The target is an SprT-like domain-containing protein from Gammaproteobacteria.

Target sequence: MDSTDAIAALMSWAVMLSHYPSPTHLPVIEYAPHRFFVEHACGGKKCGAIGWYDNQGTIYIDERLKSQDTVSTRGLIVHEMVHYLQDLSGKFDPTGCRDSRLREQEAYAIQREFIARAAGQAAFLTVMFRDC

Starting nanobody, numbered sequentially along the chain: EVQLVESGGGLVQPGGSLRLSCVGSGRNFGFIFVGWYRQAPGQEPEFLARIFLTGIAVYADSVKGRFTISRDLAKSTVYLQMDYLKPEDTAVYYCNAETFETFSDAWGQGTQVTVSS

Predicted structure:
């Protein structure tokens, strides 16, 4: 399965599990070093973030995962694809802290469901929220 | 539990057209993708086309411009329209799917396509 196939398959899962409409365009997947996530996703604070959606159609994944086609890596991409779908929906206030928590709660729930179906067992996920 | 049934194969003259159907059934039938492959005797299986739930279609270079994959979600059916058929298109055509129940492919039994004068 080439890169287009993989992205289309994961988006199909994200759409099915989230019940958001199918998008007309797929997000772009980019790989970045950990320092990118510290700077852009975590505001310069040390953090464990390995996935991030930029609200402009690009999903960033930690470059150490580039060669790892695992259920866990696929689940991370599905999580960020939920953010892509949320962005397209217009359902959330992009600047609101409560909506940030709601977006992450939804994305984690869908990630957990994807991994459970793929692995046949429950998944443990470390949750990261902005405090309000 | 998910079953796929191909139909629409047969004998056709060179330059002719056929439309294959892949009908899915079973509890909670739904697909992430449905694809088409073919295999001639003594040959390796060849990927032809795939359509995803999102509507995105992917084609092998060998059939671009001649084959078109499409779907009717209400009928749980995926079609392969084959135009400008050549003798080298002679093969058993199979559909497969990844469904929401599993990550394993489900396969149909195949339908024979023969292109001959």
């Amino acid at each position: 399965m080439d890169s287009t196939d993989a992205i289309a398959a994961l988006m199909s899962w994200a759409v099915m599990l989230s019940h958001y409409p199918s998008p007309t365009h797929l997000p772009v997947i980019e790989y970045a070093p950990h320092r990118f996530f510290v700077e852009h996703a975590c505001g310069g604070k040390k953090c464990g973030a390995i996935g991030w959606y930029d609200n402009q159609g690009t999903i960033y994944i930690d470059e150490r995962l580039k060669s790892q086609d695992t259920v866990s890596t696929r689940g991370l991409i599905v999580h960020e694809m939920v953010h892509y779908l949320q962005d397209l929906s217009g359902k959330f206030d992009p600047t609101g802290c409560r909506d940030s928590r709601l977006r992450e709660q939804e994305a984690y729930a869908i990630q957990r469901e994807f991994i459970a179906r793929a692995a046949g067992q429950a998944a443990f996920l470390t949750v990261m929220f902005r405090d309000c | 539990e998910v079953q796929l049934v191909e139909s629409g194969g047969g004998l056709v003259q060179p330059g002719g057209s056929l439309r294959l159907s892949c009908v899915g059934s079973g509890r909670n039938f739904g697909f992430i993708f449905v694809g088409w492959y073919r295999q001639a005797p003594g040959q390796e299986p060849e990927f032809l086309a795939r359509i995803f739930l999102t509507g995105i279609a992917v084609y092998a270079d060998s059939v671009k411009g001649r084959f078109t994959i499409s779907r009717d979600l209400a009928k749980s059916t995926v079609y392969l329209q084959m135009d400008y058929l050549k003798p080298e298109d002679t093969a058993v055509y199979y559909c497969n799917a990844e469904t929401f129940e599993t990550f394993s492919d489900a396969w149909g039994q195949g339908t024979q396509v023969t292109v001959s004068s």

All structures here, and all verdicts on whether binding rises, falls or holds, are computed rather than measured.

## Trial 1

Would F52L/I56M/F103W strengthen the nanobody's grip on the target?

No, the predicted grip weakens, so the starting design remains the parent, the design on which mutations are made. In the parent, F52 in CDR2 lies against the target's helical D5, A8 and A9, I56 meets target A8 and L26, and F103 in CDR3 meets target W13, R117 and A118. The variant has no reliable modelled position, so no single mutation can be blamed.

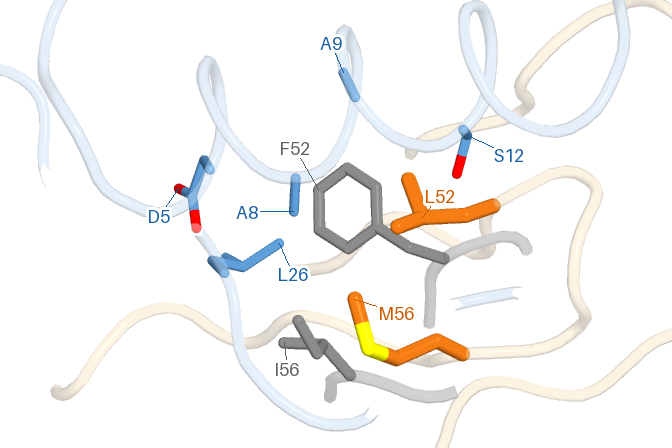
F52L and I56M near target D5, A8, A9 and L26, with old side chains gray, new ones orange and target residues blue. Each close-up shows one of several predicted models, with close polar atoms joined by dashes; the text goes by what most predictions agree on, which may be fewer bonds.

## Trial 2

What verdict describes the predicted binding consequence of I56L?

None. The binder's isoleucine rests against target A8 and the loop residue L26, whereas leucine only grazes them. Loosening these contacts costs little, suggesting that they contribute modestly. The parent stays.

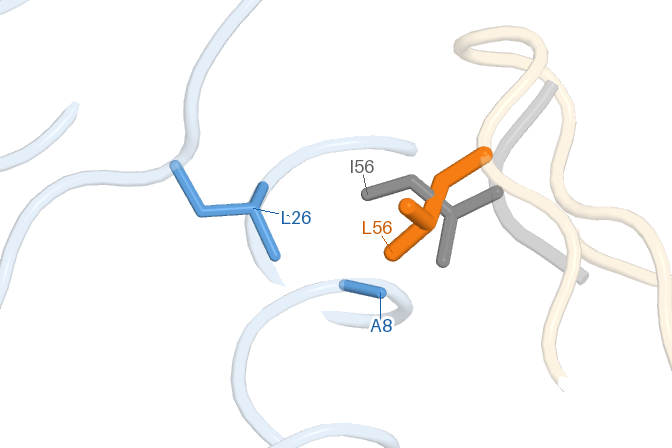
I56L beside target A8 and L26.

## Trial 3

Does the T54I variant bind more tightly than the parent?

Yes, it is predicted to bind much more tightly. In CDR2, threonine contacts only target M11. Isoleucine keeps that contact and adds A8, S12 and V15 on the same helix, plus S22 in a target loop. Replacing a small polar side chain with a larger hydrophobic one probably fills this largely nonpolar patch better. T54I is carried forward.

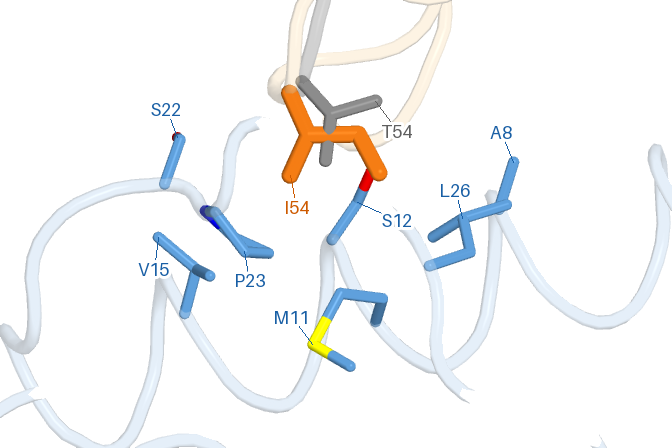
T54I among target A8, M11, S12, V15 and S22.

## Trial 4

Would L53F strengthen the grip on the target?

Yes, it strengthens predicted binding. The binder's leucine meets target S12 and M16, and the broader phenylalanine ring also reaches V15. Binder F100 gains contact with target S12 while binder I32 loses it, and hydrogen bonds disappear between binder E98 and target W13 and between the F100 backbone and target R117. The extra nonpolar coverage apparently outweighs these losses. L53F joins the parent.

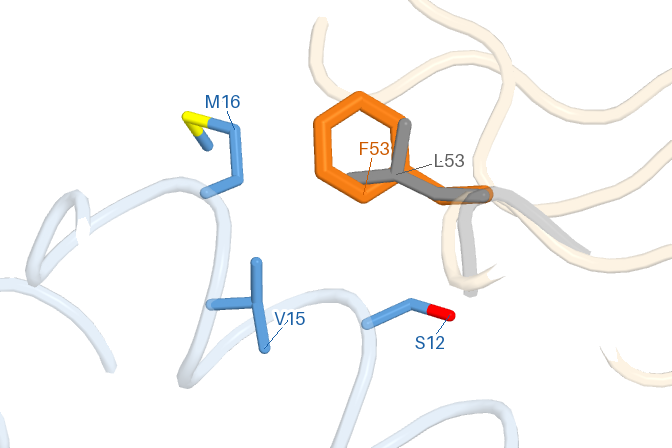
L53F beside target S12, V15 and M16.

## Trial 5

What is the predicted binding consequence of F52W/F53V/F103Q?

Decline. Binder W52 keeps phenylalanine's contacts with target D5, A8 and A9 and adds a hydrogen bond to D5. Binder Q103 trades target A118 for W13 and R117, while the small V53 no longer reaches target V15. Uncovering V15 may contribute, but the mutations are not separated and other contacts shift too. The parent is kept.

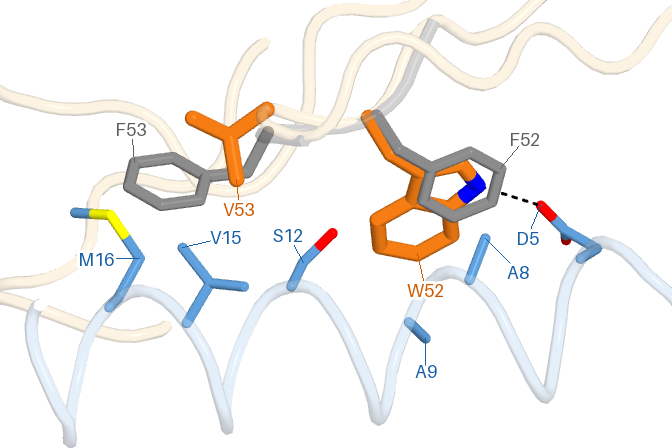
F52W and F53V near target D5, A8, A9, S12, V15 and M16.

## Trial 6

Is the F103L variant a tighter binder than the parent?

No, predicted binding is essentially unchanged. In this parent, F103 contacts only target A118, which the smaller leucine just brushes. An aromatic ring seems dispensable here, but the mutation is not adopted.

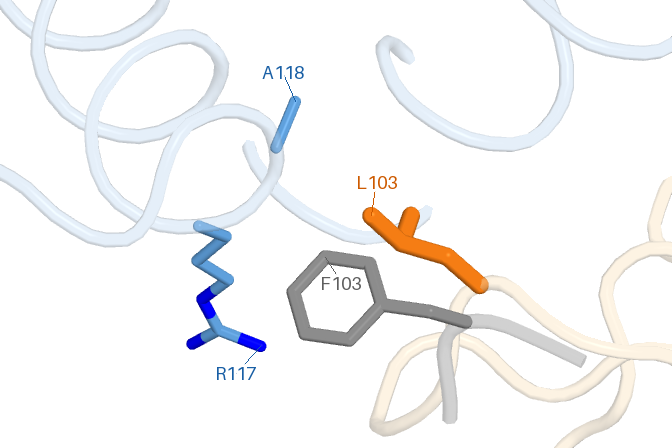
F103L near target R117 and A118.

## Trial 7

Would F100S tighten the nanobody's hold?

No, it weakens the modelled hold. In CDR3, phenylalanine covers target S12, W13 and M16. Serine retains W13 and forms a backbone hydrogen bond to target R117, while binder I32 picks up target S12 and M16 and the backbone of binder F53 hydrogen-bonds to S12. These gains apparently cannot replace a large hydrophobic side chain against tryptophan and methionine. The parent keeps F100.

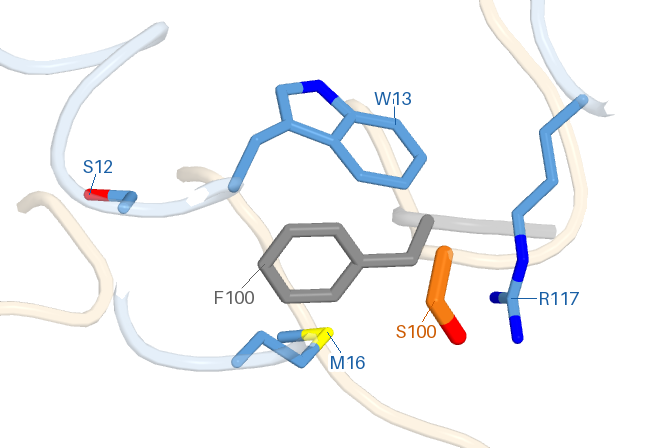
F100S with target S12, W13, M16 and R117.

## Trial 8

Which word sums up the predicted effect of F53L/V58A/F100M on binding?

None. The binder shifts on the target. Its L53 gives up target V15 but gains a backbone hydrogen bond to S12, and A58 in CDR2, like the valine before it, only skims the target. Binder M100 loses target S12, keeps W13 and M16, and adds L17 and R117, with a backbone hydrogen bond to the latter. Methionine may be an adequate hydrophobic substitute, though gains and losses could be cancelling. The parent is unchanged.

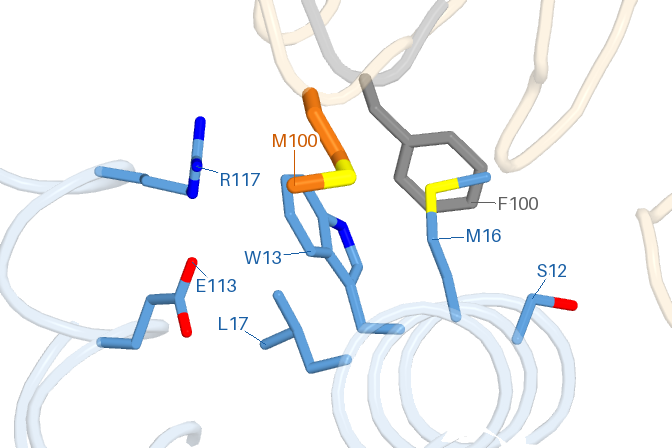
F100M near target W13, M16, L17 and R117.

## Trial 9

Compared with the parent, does the I56V variant bind more tightly?

No, computed binding is about the same. The binder's isoleucine contacts target L26 in this parent, and valine touches both L26 and A8. Together with I56L, this suggests that the position accepts similar aliphatic side chains with little preference. I56 stays.

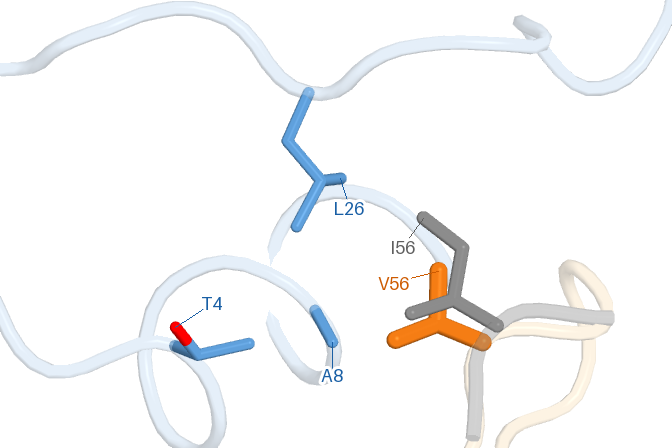
I56V near target T4, A8 and L26.

## Trial 10

Would F52S/I54R/I56L/F100K strengthen the grip?

No, the predicted grip is far weaker, and the variant cannot be placed reliably. Serine removes the binder's ring from target D5, A8 and A9, while arginine and lysine bring charges to where binder I54 meets target M11 and V15 and binder F100 meets target W13 and M16. Burying charge in nonpolar patches is usually costly, but the individual effects are unknown. The parent stands.

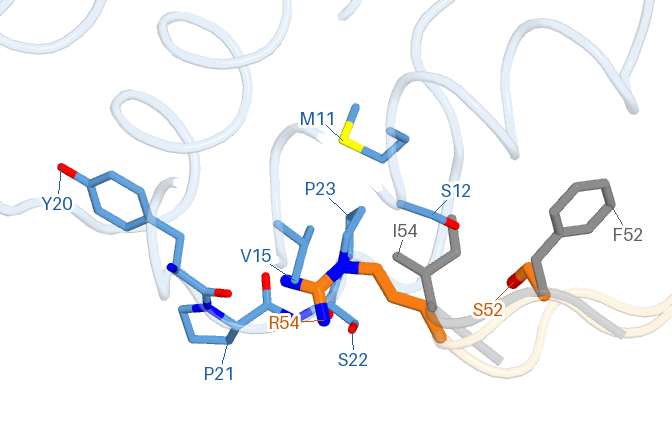
I54R and F52S overlaid on the parent's pose, near target M11, S12, V15 and S22.

## Trial 11

What verdict captures the predicted binding consequence of F53E/I54V/I56P/F103P?

Decline, and a steep one. No dependable complex emerges. Glutamate replaces the binder's ring over target V15 and M16, valine shortens the side chain beside target M11, and prolines restrict the backbones of CDR2 and CDR3. Any of these could contribute, and none is carried forward.

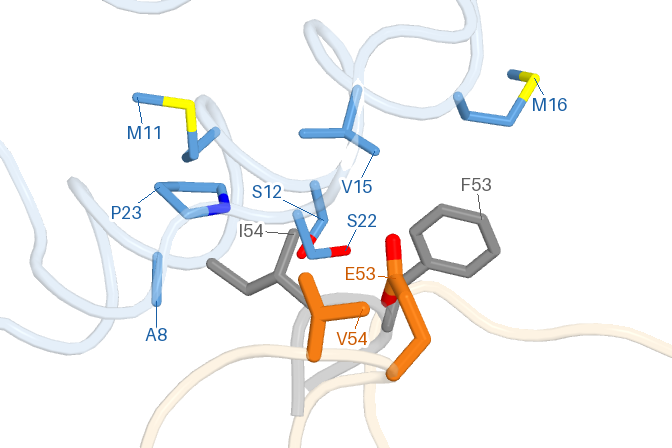
I54V and F53E superimposed on the parent's pose, near target M11, S12, V15 and M16.

## Trial 12

Does the V58T/T99S/D105E variant hold the target more tightly than the parent?

Yes, it is expected to bind more tightly. Binder V58 only skims target T4 and D5, whereas the similarly shaped threonine sits against both and hydrogen-bonds to D5. Binder positions 99 and 105 in CDR3 make no lasting target contact before or after, although binder F103 gains contact with target W13. A hydroxyl suited to this polar end of the helix is a plausible explanation, but T58 is not tested alone. All three mutations enter the parent.

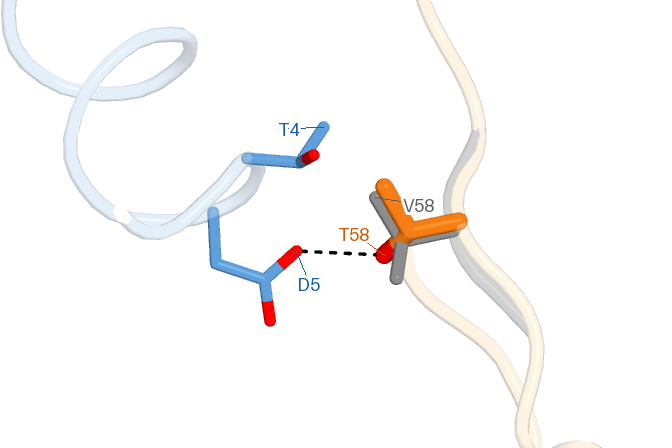
V58T beside target T4 and D5.

## Trial 13

Would R50K/F52L/I54T improve the nanobody's grip?

No, predicted binding falls sharply, with no trustworthy placement on the target. In the parent, R50 in CDR2 forms a salt bridge with target D5. Lysine keeps the charge but has a different reach and hydrogen-bonding geometry, and F52L removes the ring beside that same aspartate. I54T reverses an earlier large gain and so probably contributes. The parent remains.

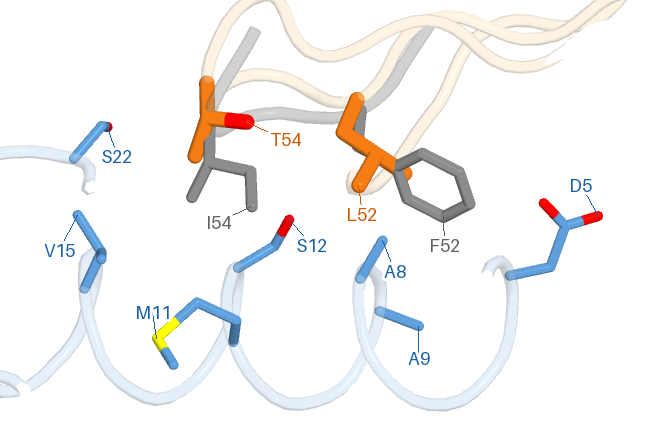
I54T and F52L laid onto the parent's pose, near target D5, A8, A9, M11 and V15.

## Trial 14

How is F52V/F100Y/E101W predicted to affect binding?

Decline, by a wide margin. Valine shrinks the binder's side chain facing target D5, A8 and A9, and tyrosine adds a hydroxyl to the ring against target W13 and M16. Tryptophan adds bulk at CDR3 position 101, which has no persistent target contact in the parent. Without a credible modelled complex, the cause stays open. The parent is retained.

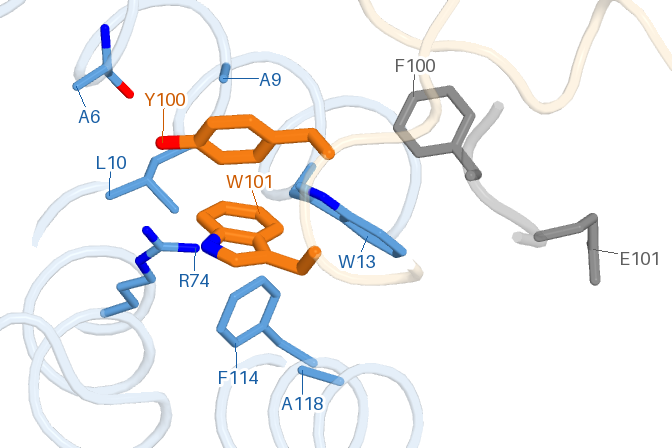
F100Y and E101W overlaid on the parent's pose, near target A9, L10, W13 and F114.

## Trial 15

Does the I32M/I54Q/I56Y/F103W variant bind more tightly than the parent?

No, predicted binding is much weaker, and its position on the target is uncertain. In the parent, I32 in CDR1 rests against target A9 and W13. The variant puts a flexible methionine there, a polar glutamine into the patch around target M11 and V15, and larger aromatics at binder positions 56 and 103. Mismatched polarity or crowding could be responsible. The parent does not change.

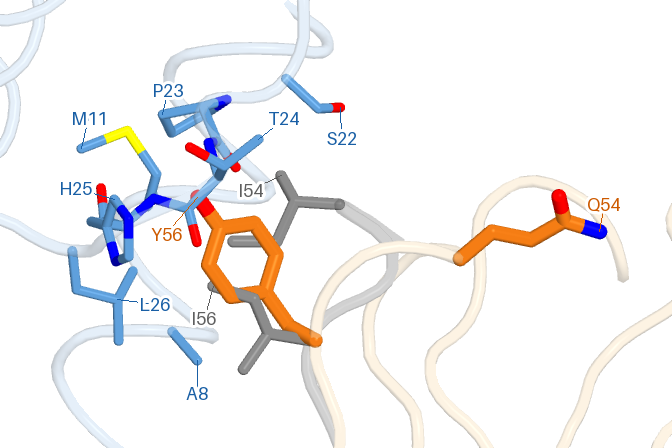
I54Q and I56Y superimposed on the parent's pose, near target A8, M11, S22 and L26.

## Trial 16

Would I54F strengthen the hold on the target?

No, it weakens the predicted hold. The binder's phenylalanine keeps isoleucine's contacts with target M11, S12, V15 and S22 and adds A8, P23 and L26. Binder I56 loses L26, however, and the backbones of binder I32 and F53 form new hydrogen bonds to target S12. The ring may be too bulky to fit without disturbing its neighbours, so touching more of the target need not help. I54 stays.

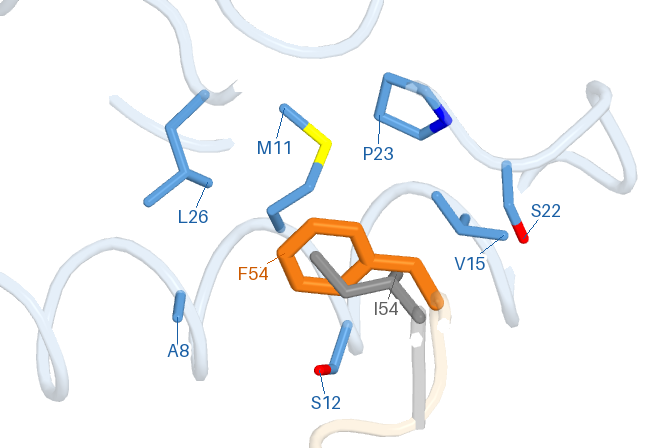
I54F among target A8, M11, V15, S22, P23 and L26.

## Trial 17

What verdict describes the modelled binding consequence of R50S/F53L/T58V?

Decline, and a large one. Binder S50 loses arginine's salt bridge to target D5, and binder V58 loses threonine's hydrogen bond to the same residue. Binder L53 gives up target V15 while gaining a backbone hydrogen bond to S12. Since F53L also appears in the neutral variant of trial 8, stripping D5 of its polar partners is the likelier main cause, though it is not isolated. The parent is kept.

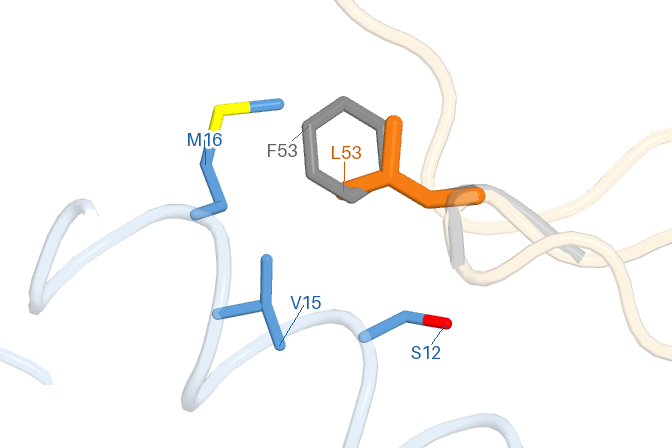
F53L near target S12, V15 and M16.

## Trial 18

Is the F29S/F33Y/E98L/F103L variant a tighter binder than the parent?

Yes, it is predicted to bind more tightly. Binder positions 29 and 33 in CDR1 and 98 in CDR3 make no sustained target contact before or after. Binder L103 keeps phenylalanine's contacts with target W13 and A118 but loses R117, and F103L alone was neutral in an earlier parent. The contacts do not explain the gain. All four mutations are carried forward.

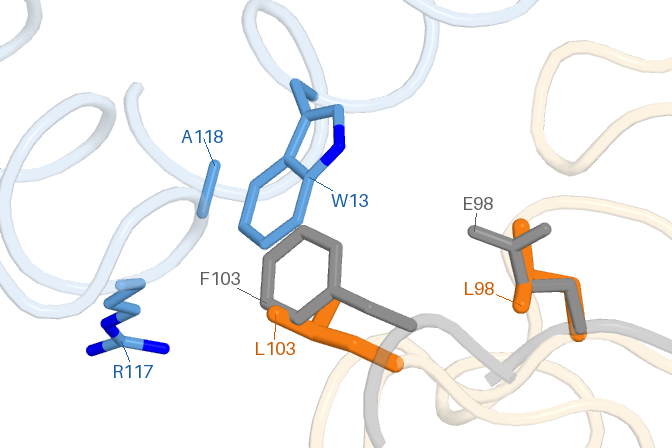
F103L and E98L near target W13, R117 and A118.

## What the predictions favor

The best design carries F29S/F33Y/L53F/T54I/V58T/E98L/T99S/F103L/D105E. It has a confidently modelled interface and is predicted to bind far better than the starting nanobody.

Final sequence: EVQLVESGGGLVQPGGSLRLSCVGSGRNSGFIYVGWYRQAPGQEPEFLARIFFIGIATYADSVKGRFTISRDLAKSTVYLQMDYLKPEDTAVYYCNALSFETLSEAWGQGTQVTVSS

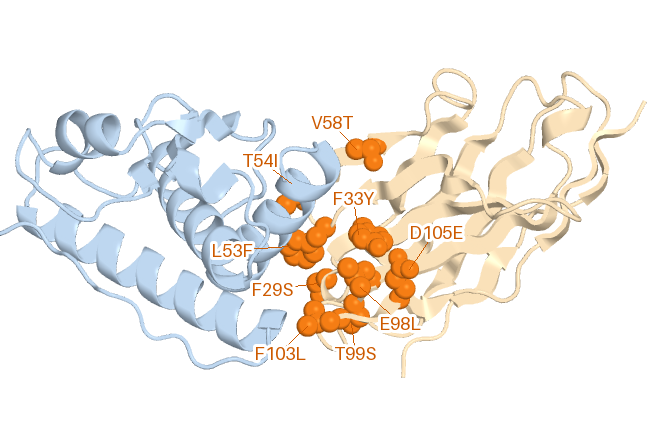
The final complex, with the target pale blue, the binder pale orange and side chains that differ from the start shown as orange spheres.

The predictions favor well-fitted hydrophobic side chains along the target helix from A8 to M16. The clearest evidence comes from single mutations. Binder position 54 does best with isoleucine against target M11 and V15, where threonine appears too small or polar and phenylalanine too large. Position 53 prefers phenylalanine to leucine across target S12, V15 and M16. Position 100 favors a large hydrophobic side chain against target W13 and M16.

At the helix's polar end, the favored arrangement gives target D5 a salt bridge from binder R50 and a hydrogen bond from binder T58, with binder F52 alongside over target A8 and A9. Binder I32 covers target A9 and W13. Evidence for these positions comes only from combined mutations, although every variant that replaces R50 or F52 fares worse. Binder positions 56 and 103 are more forgiving, accepting leucine or valine at the former and leucine at the latter.

The predictions argue against shrinking binder F100 to serine or enlarging binder I54 to phenylalanine. Less directly, they discourage removing the partners of target D5 or placing charges against the nonpolar patches around target M11, W13, V15 and M16.